# A nanobody against a bacterial DUF4936 family protein

The starting design was a 113-residue nanobody that sat across a largely helical face of a bacterial DUF4936 family protein, using all three CDRs and part of its framework.

Target sequence: MNIYHVWCNLKESRRDLEFAENVRALMEFLVKSGDMSAWRLTRRKLGFGPNELGEFHITMEFPSLVELEKTFGDMARRSGELEELHRKVFVMVTDFRSGLSRDFPDKERSG

Starting nanobody: QVQLVESGGGLVQPGRSLRLSCAASGYTGIPILMAWYRQAPGKQRELVASISLLGVITYADSVKGRFTISRDNGKNTVYLQMNSLKPEDTAVYYCNVDTLPYWGQGTQVTVSS

In silico complex, binder last:
Amino acid sequence: MNIYHVWCNLKESRRDLEFAENVRALMEFLVKSGDMSAWRLTRRKLGFGPNELGEFHITMEFPSLVELEKTFGDMARRSGELEELHRKVFVMVTDFRSGLSRDFPDKERSG
Amino acid sequence: QVQLVESGGGLVQPGRSLRLSCAASGYTGIPILMAWYRQAPGKQRELVASISLLGVITYADSVKGRFTISRDNGKNTVYLQMNSLKPEDTAVYYCNVDTLPYWGQGTQVTVSS
Repeated sequence: MNIYHVWCNLKESRRDLEFAENVRALMEFLVKSGDMSAWRLTRRKLGFGPNELGEFHITMEFPSLVELEKTFGDMARRSGELEELHRKVFVMVTDFRSGLSRDFPDKERSG
Repeated sequence: QVQLVESGGGLVQPGRSLRLSCAASGYTGIPILMAWYRQAPGKQRELVASISLLGVITYADSVKGRFTISRDNGKNTVYLQMNSLKPEDTAVYYCNVDTLPYWGQGTQVTVSS
């Protein structure tokens, strides 16, 4: 599994529940495309975590890089309902960071 | 912070060529998707071309066959070779990485006689 990570802060912390709903709406739309298999939104607990990462953490799971790249391509076209869903999330955030990880050990290296 | 710096724009006659470049700095890795957008006065910003880490390329219909996107992952830089330029290509051109809400100042391309 390939996991795309987003860490961010909110411009206005009091709008946290609105942010969560906007993330859910975007992620569920992307899941319906059939390319993204799962997602999760978490928030920093008890202040634990690296200072350089924001308090909100989104994970997006993709079976392969092909699905991940198709999803990014769809978002880049910025058309229709996806454009509005994407905008509603990204206007709310600051300190955006991202990363990519995969399941380990690699399945093909078992033995 | 992520910073995007576009360059290579200018004033040219129809039928001529320009090569745009955009350097992305402040990254800790290689962008999954790099793209060029353009915005003409009074119009919405539109996708011109995109290129993925796996080499999947997309073009707007209006530029297919005339524009070529490429990237240099060692420099986190994206290029747009614009051939056979038309007055309709007149716009400010912006690059973007990973669909992030960060934009540079853009580079002006003006195609006129």

The structures and binding changes described here were predicted by computation, and none was observed in an experiment. Residues are numbered sequentially along each chain, not by an antibody scheme.

In CDR1, Ile32 and Leu33 rested on target Phe72, while CDR2 gathered around target Glu69. CDR3 ran from target Phe72 and Met75 across to Phe90 and Phe96. From the framework, Tyr37 and Trp103 met target Arg78, and Leu47 lay against target Arg77. Each mutant was made from the best design so far, the baseline.

## The CDR2 edge and the CDR3 core

In the Leu54→Asn mutant, predicted recognition of the target was about equal to that of the baseline. This CDR2 leucine had touched target Leu65, Val66 and Glu69. Asparagine kept the backbone hydrogen bond to Glu69 and added a side-chain bond, but left Leu65 and Val66. The polar gain may have offset the nonpolar loss, and Leu54 stayed.

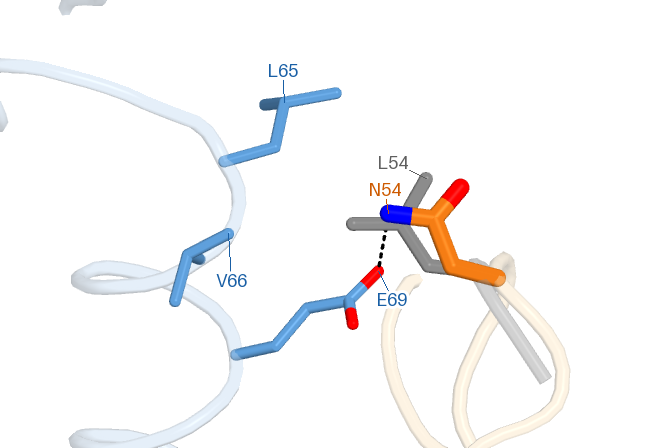
Leu54→Asn beside target Leu65, Val66 and Glu69, with the old side chain gray, the new one orange and target residues blue. The close-ups each come from a single predicted structure, whose polar contacts are dashed; the description keeps to bonds found in a majority of the models.

The way I read it, Thr99→Ile in CDR3 was a gain for predicted binding. Threonine had contacted target Met75 and Ala76, with backbone hydrogen bonds to Arg78 and His86. Isoleucine gave up those bonds but nestled among target Phe72, Met75, Ala76 and His86, and binder Pro101 gained contact with target Phe96. A larger hydrocarbon side chain probably suited this mostly nonpolar patch, and Ile99 entered the baseline.

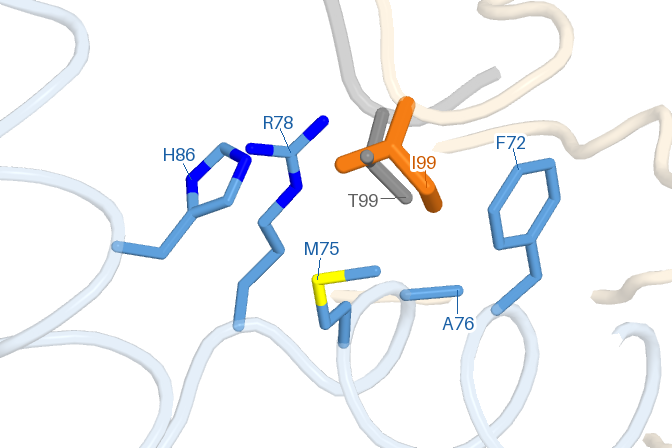
Thr99→Ile among target Phe72, Met75, Ala76, Arg78 and His86.

With Leu33→Met, Leu54→Val and Asn96→Arg, the nanobody was predicted to bind far less readily. Met33 still met target Phe72, but the shorter Val54 lost target Leu65 and Val66, and the CDR2 backbone bonds to Glu69 disappeared. In CDR3, Arg96 put a positive charge beside target Arg78, which asparagine had only grazed, and binder Tyr37 lost its hydrogen bond to that arginine. Repulsion and a loosened CDR2 were both plausible causes, and the baseline stood.

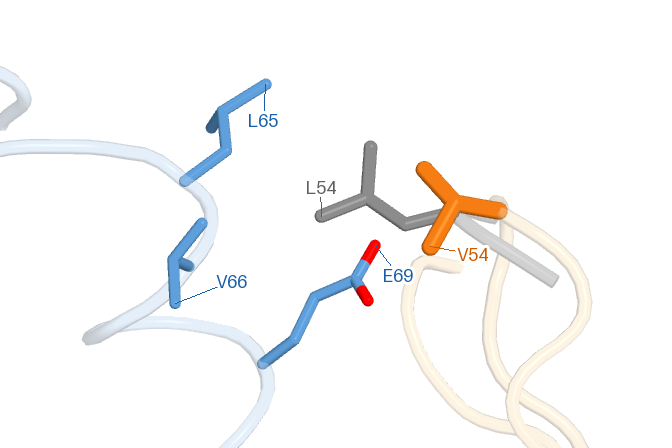
Leu54→Val beside target Leu65, Val66 and Glu69.

When introduced together, Tyr27→Ser and Leu100→Asp greatly impaired modelled binding, and neither was kept. Tyr27 in CDR1 had only brushed target Ser98, and serine made no lasting contact. Binder Leu100 had leaned on target Phe96, whereas aspartate scarcely reached it or Arg78. A carboxylate is a poor partner for an aromatic face, although the tyrosine's removal could also have mattered.

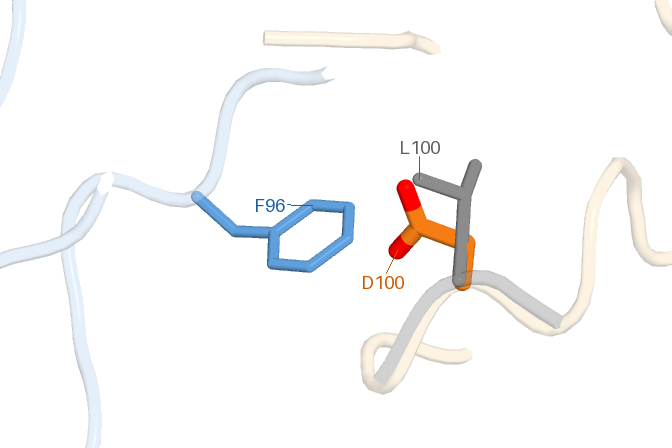
Binder Leu100→Asp next to target Phe96.

Introduced as a set, Ser52→Tyr, Ile99→Leu and Leu100→Arg were a large setback for predicted binding and were dropped. In the baseline, Ser52 hydrogen-bonded to target Glu69, Ile99 occupied the patch around target Met75, and Leu100 touched target Phe96. The mutant could not be placed reliably on the target, so its contacts offered no explanation.

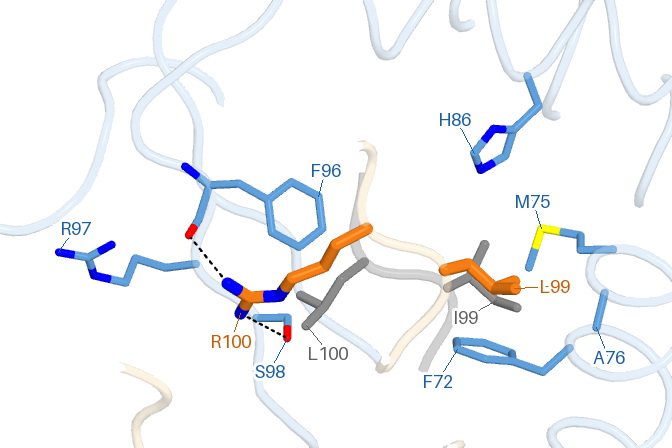
Ile99→Leu and Leu100→Arg with target Phe72, Met75, Ala76, His86, Phe96, Arg97 and Ser98.

In the mutant carrying Leu54→Asp and Asp98→Pro, computed recognition was far poorer than in the baseline, which stayed unchanged. No dependable binding pose emerged. Aspartate might have been repelled by target Glu69, against which Leu54 had rested. Proline might have distorted CDR3 where Asp98 had met target Phe72, but both ideas remained conjecture.

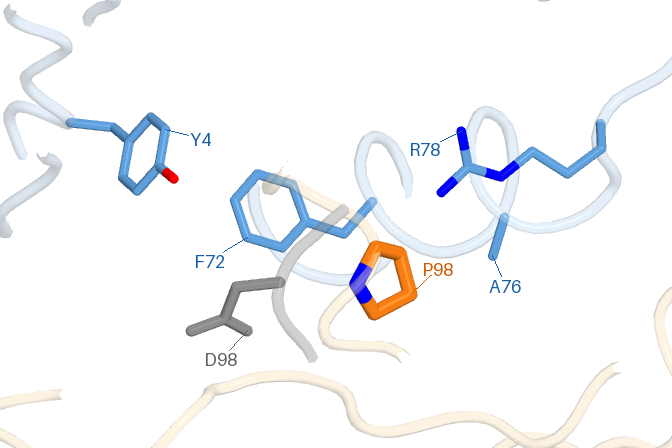
Asp98→Pro, with the mutant laid onto the earlier design's pose, near target Tyr4, Phe72, Ala76 and Arg78.

As I saw it, Asp98→Ser with Ile99→Gly was a heavy loss for predicted binding. Serine preserved the contact with target Phe72, but glycine, having no side chain, kept only a glancing contact with target His86. Binder Tyr37 and Leu53 also lost their hydrogen bonds to target Arg78 and Glu69, respectively, though Tyr27 gained a bond to target Ser98. I suspected the vacated nonpolar patch most, and the pair was discarded.

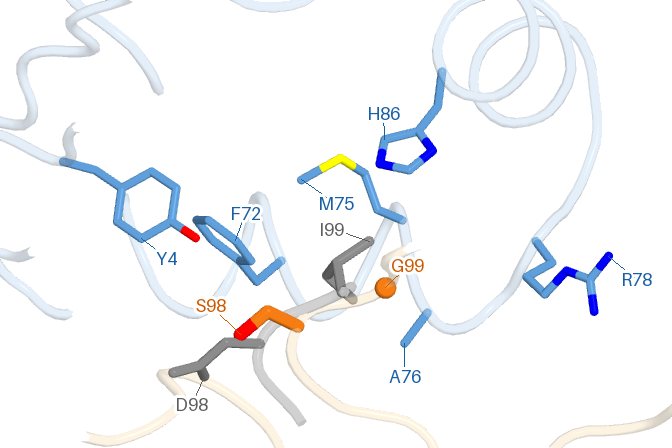
Ile99→Gly and Asp98→Ser with target Tyr4, Phe72, Met75, Ala76, Arg78 and His86.

## The flanks of CDR2 and CDR3

Given Ser52→Asp, Asp98→Thr and Pro101→Gly, the nanobody was expected to bind much less readily, and the baseline remained. The original residues had contacted target Glu69, Phe72, and the rings of Phe90 and Phe96, respectively, but the mutant's placement was too uncertain to interpret. An acid facing Glu69 or a more flexible CDR3 could each have been costly.

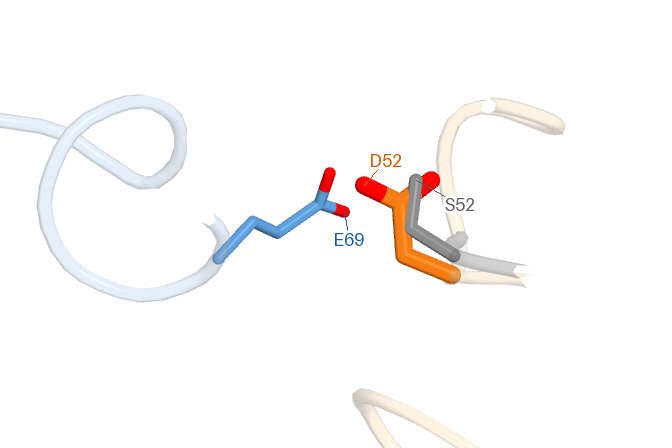
Ser52→Asp beside target Glu69, with the mutant laid onto the earlier design's pose.

When introduced alone, Thr58→Gly had essentially no effect on predicted binding. Neither residue made a persistent target contact from this CDR2 position, so there was probably little at the interface to lose. Thr58 was retained.

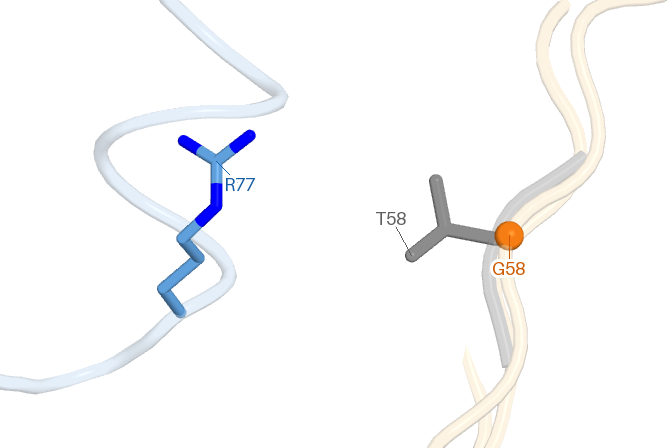
Thr58→Gly shown with target Arg77.

Introduced into CDR3, Ile99→Leu and Pro101→Leu were a major setback for modelled binding and were not adopted. Leu99 touched the same target residues as isoleucine. Leu101 kept target Phe90 and reached Arg87 and Val91, but both it and binder Leu100 lost target Phe96. New hydrogen bonds to target Arg78 apparently did not compensate. The loop may have needed proline's rigidity, isoleucine's shape or both.

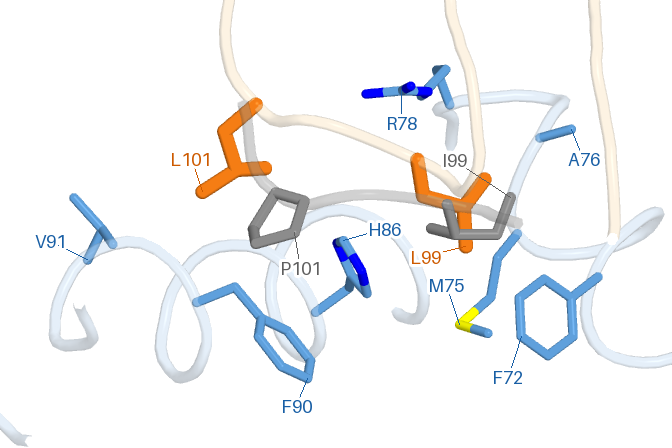
Ile99→Leu and Pro101→Leu with target Phe72, Met75, Ala76, Arg78, His86, Phe90 and Val91.

In the mutant with Leu54→Tyr and Leu100→His, predicted recognition was poorer than in the baseline. Tyrosine still lay against target Leu65 and Glu69, but lost Val66 and the backbone bond to Glu69. Histidine kept the contact with target Phe96 using a more polar side chain. Either an awkward ring in CDR2 or weaker nonpolar burial in CDR3 could have been responsible, and both leucines stayed.

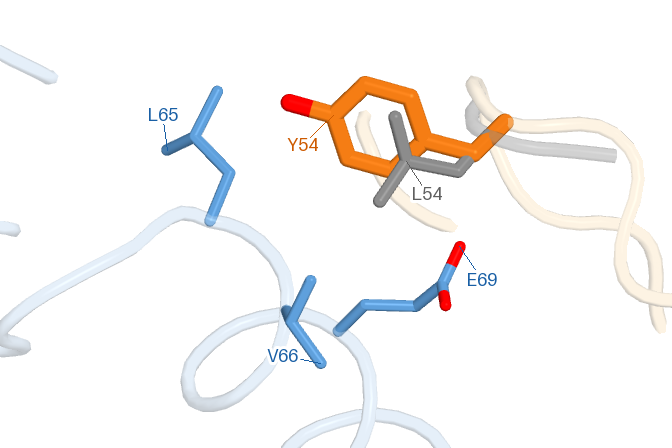
Leu54→Tyr beside target Leu65, Val66 and Glu69.

To my eye, Leu54→Trp with Asp98→Asn was a large loss for computed binding. Tryptophan left target Val66 and reached target Leu68 and Leu100, while the CDR2 backbone bonds to Glu69 broke. Asn98 traded contact with target Phe72 for a hydrogen bond to target Tyr4. Contacts also changed in CDR1 and at binder Pro101, suggesting that the nanobody had shifted into a less favorable seat. The baseline was kept.

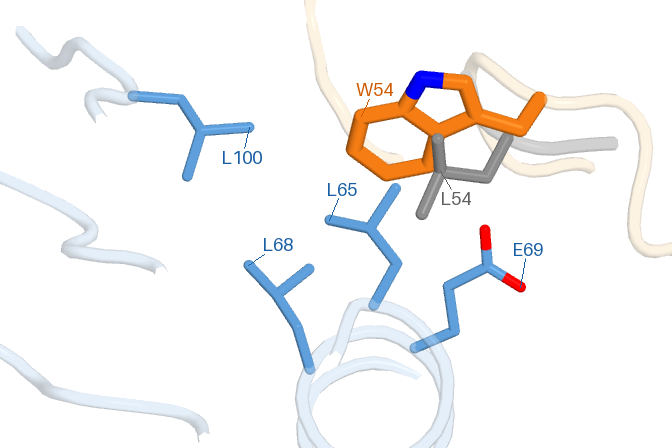
Leu54→Trp, with the old binder laid onto the new pose, among target Leu65, Leu68, Glu69 and Leu100.

## Around target Glu69, Phe72 and Phe96

Carrying Ile32→Trp and Val56→Thr, the nanobody was predicted to bind more readily, and both replacements joined the baseline. In CDR1, tryptophan retained isoleucine's contacts with target Leu68, Glu69 and Phe72, extended to target Leu100, and hydrogen-bonded to Glu69. An indole offers a broad nonpolar face and an NH donor, a plausible match for this mixed surface. In CDR2, Thr56 also bonded to Glu69, whereas valine had made no stable contact.

Elsewhere, binder Thr28 reached target Arg97 and binder Asn96 bonded to target Arg78, while Leu53 lost its backbone bond to target Glu69. Because the replacements came together, neither could take the credit alone.

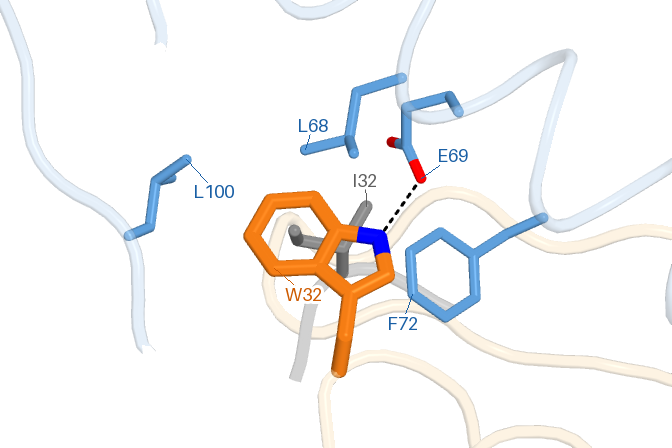
Ile32→Trp among target Leu68, Glu69, Phe72 and Leu100.

When introduced into this baseline, Leu54→Met and Thr56→Ile left predicted binding about the same and were not carried forward. Methionine kept target Leu65 but lost Glu69, and isoleucine touched Glu69 without threonine's hydrogen bond. Binder Ile99 and Tyr102 gained bonds to target Arg78 and Val93, respectively. The Thr56 bond therefore looked dispensable, at least in this combination.

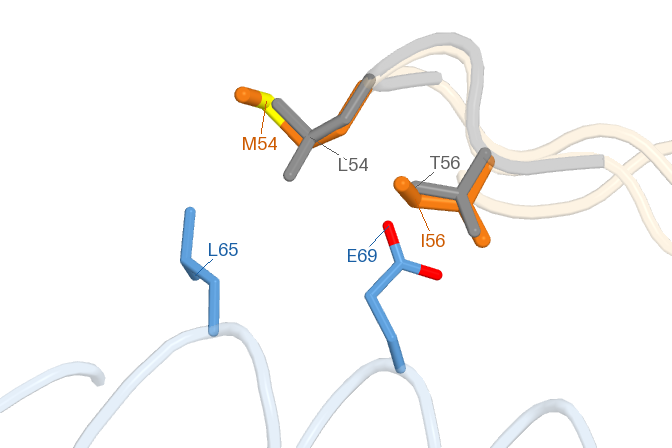
Leu54→Met and Thr56→Ile beside target Leu65 and Glu69.

Made together, Tyr27→Phe, Ile99→Leu and Leu100→Ile were a severe setback for predicted binding and were set aside. By then, Tyr27 lay against target Phe96 and the backbone of binder Leu100 bonded to target Arg78, and their replacements did the same. Leu99 stayed in the patch around target Met75, exchanging close packing with His86 for backbone bonds to Arg78 and His86. These modest differences did not explain so large a drop.

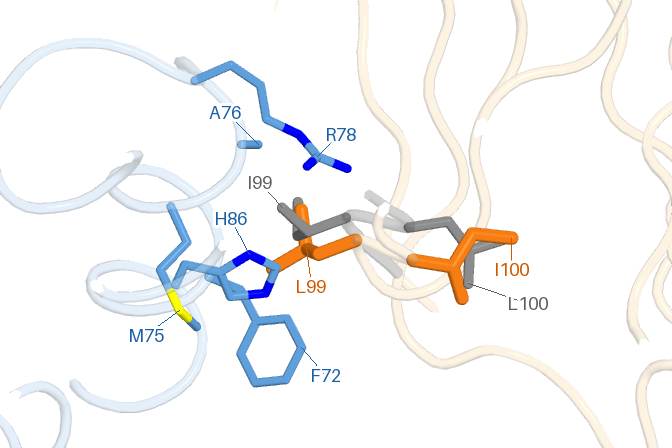
Ile99→Leu and Leu100→Ile with target Phe72, Met75, Ala76, Arg78 and His86.

In the Ser52→Thr mutant, modelled recognition roughly matched that of the baseline. Threonine preserved the hydrogen bond to target Glu69 and added some contact with the same residue. The shared hydroxyl probably did the useful work, with the extra methyl merely tolerated, and Ser52 remained.

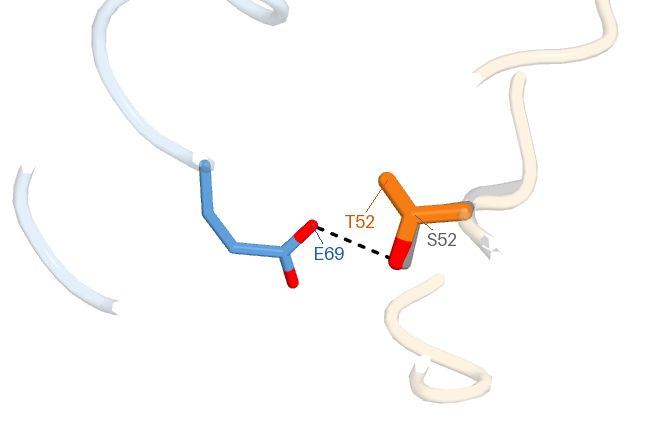
Ser52→Thr beside target Glu69.

As I read it, the combination of Leu33→Ile, Asp98→Ser and Leu100→Met was a gain for predicted binding, and it became the baseline. Ile33 stayed on target Phe72. Asp98 had by then only skimmed target Tyr4, Phe72, Phe96 and Ser98, whereas serine settled against Phe96. Met100 kept the backbone bond to target Arg78 and also reached Phe96.

Removing a charge from aromatic surroundings and covering Phe96 more fully may both have helped, although no replacement was isolated. The same serine had accompanied Gly99 in a far poorer mutant, so its company evidently mattered.

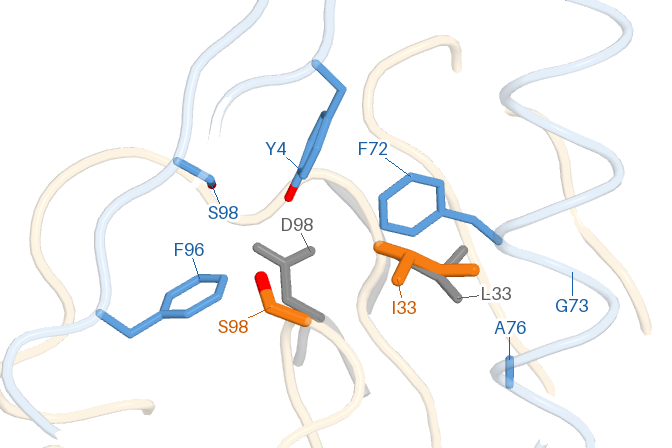
Leu33→Ile and Asp98→Ser with target Tyr4, Phe72, Gly73, Ala76, Phe96 and Ser98.

## The interface as a whole

The best design carried Ile32→Trp, Leu33→Ile, Val56→Thr, Asp98→Ser, Thr99→Ile and Leu100→Met. It was predicted to bind far better than the starting nanobody, and its interface was modelled with confidence.

Final nanobody: QVQLVESGGGLVQPGRSLRLSCAASGYTGIPWIMAWYRQAPGKQRELVASISLLGTITYADSVKGRFTISRDNGKNTVYLQMNSLKPEDTAVYYCNVSIMPYWGQGTQVTVSS

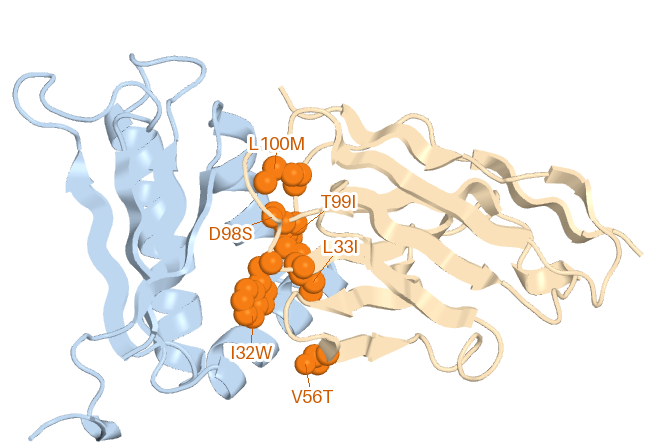
The final complex, with the target pale blue, the binder pale orange and the side chains that differ from the start as orange spheres.

The predictions favored a nonpolar core flanked by hydrogen bonds to target Glu69 and Arg78. The clearest preference was for isoleucine at binder position 99, against target Met75, Ala76 and His86, the only gain traced to a single replacement. In combination, they also favored Trp32 and an aliphatic residue 33 over target Phe72, and a small, uncharged residue 98 with Met100 against target Phe96. Binder Pro101 extended this surface to target Phe90 and Val91.

Facing target Glu69, a small hydroxyl side chain suited binder position 52. Position 54 accepted leucine or asparagine, and methionine when paired with isoleucine in place of Thr56. Binder Tyr37, Asn96 and Trp103 surrounded target Arg78, while position 58 appeared to contribute little.

The predictions disfavored mutants with acids at binder positions 52, 54 or 100, aromatic rings at 52 or 54, arginine at 96 or 100, proline at 98, leucine or glycine at 99, or a replaced Pro101. All of these came alongside other replacements, so they remained reasons for caution rather than individually established causes.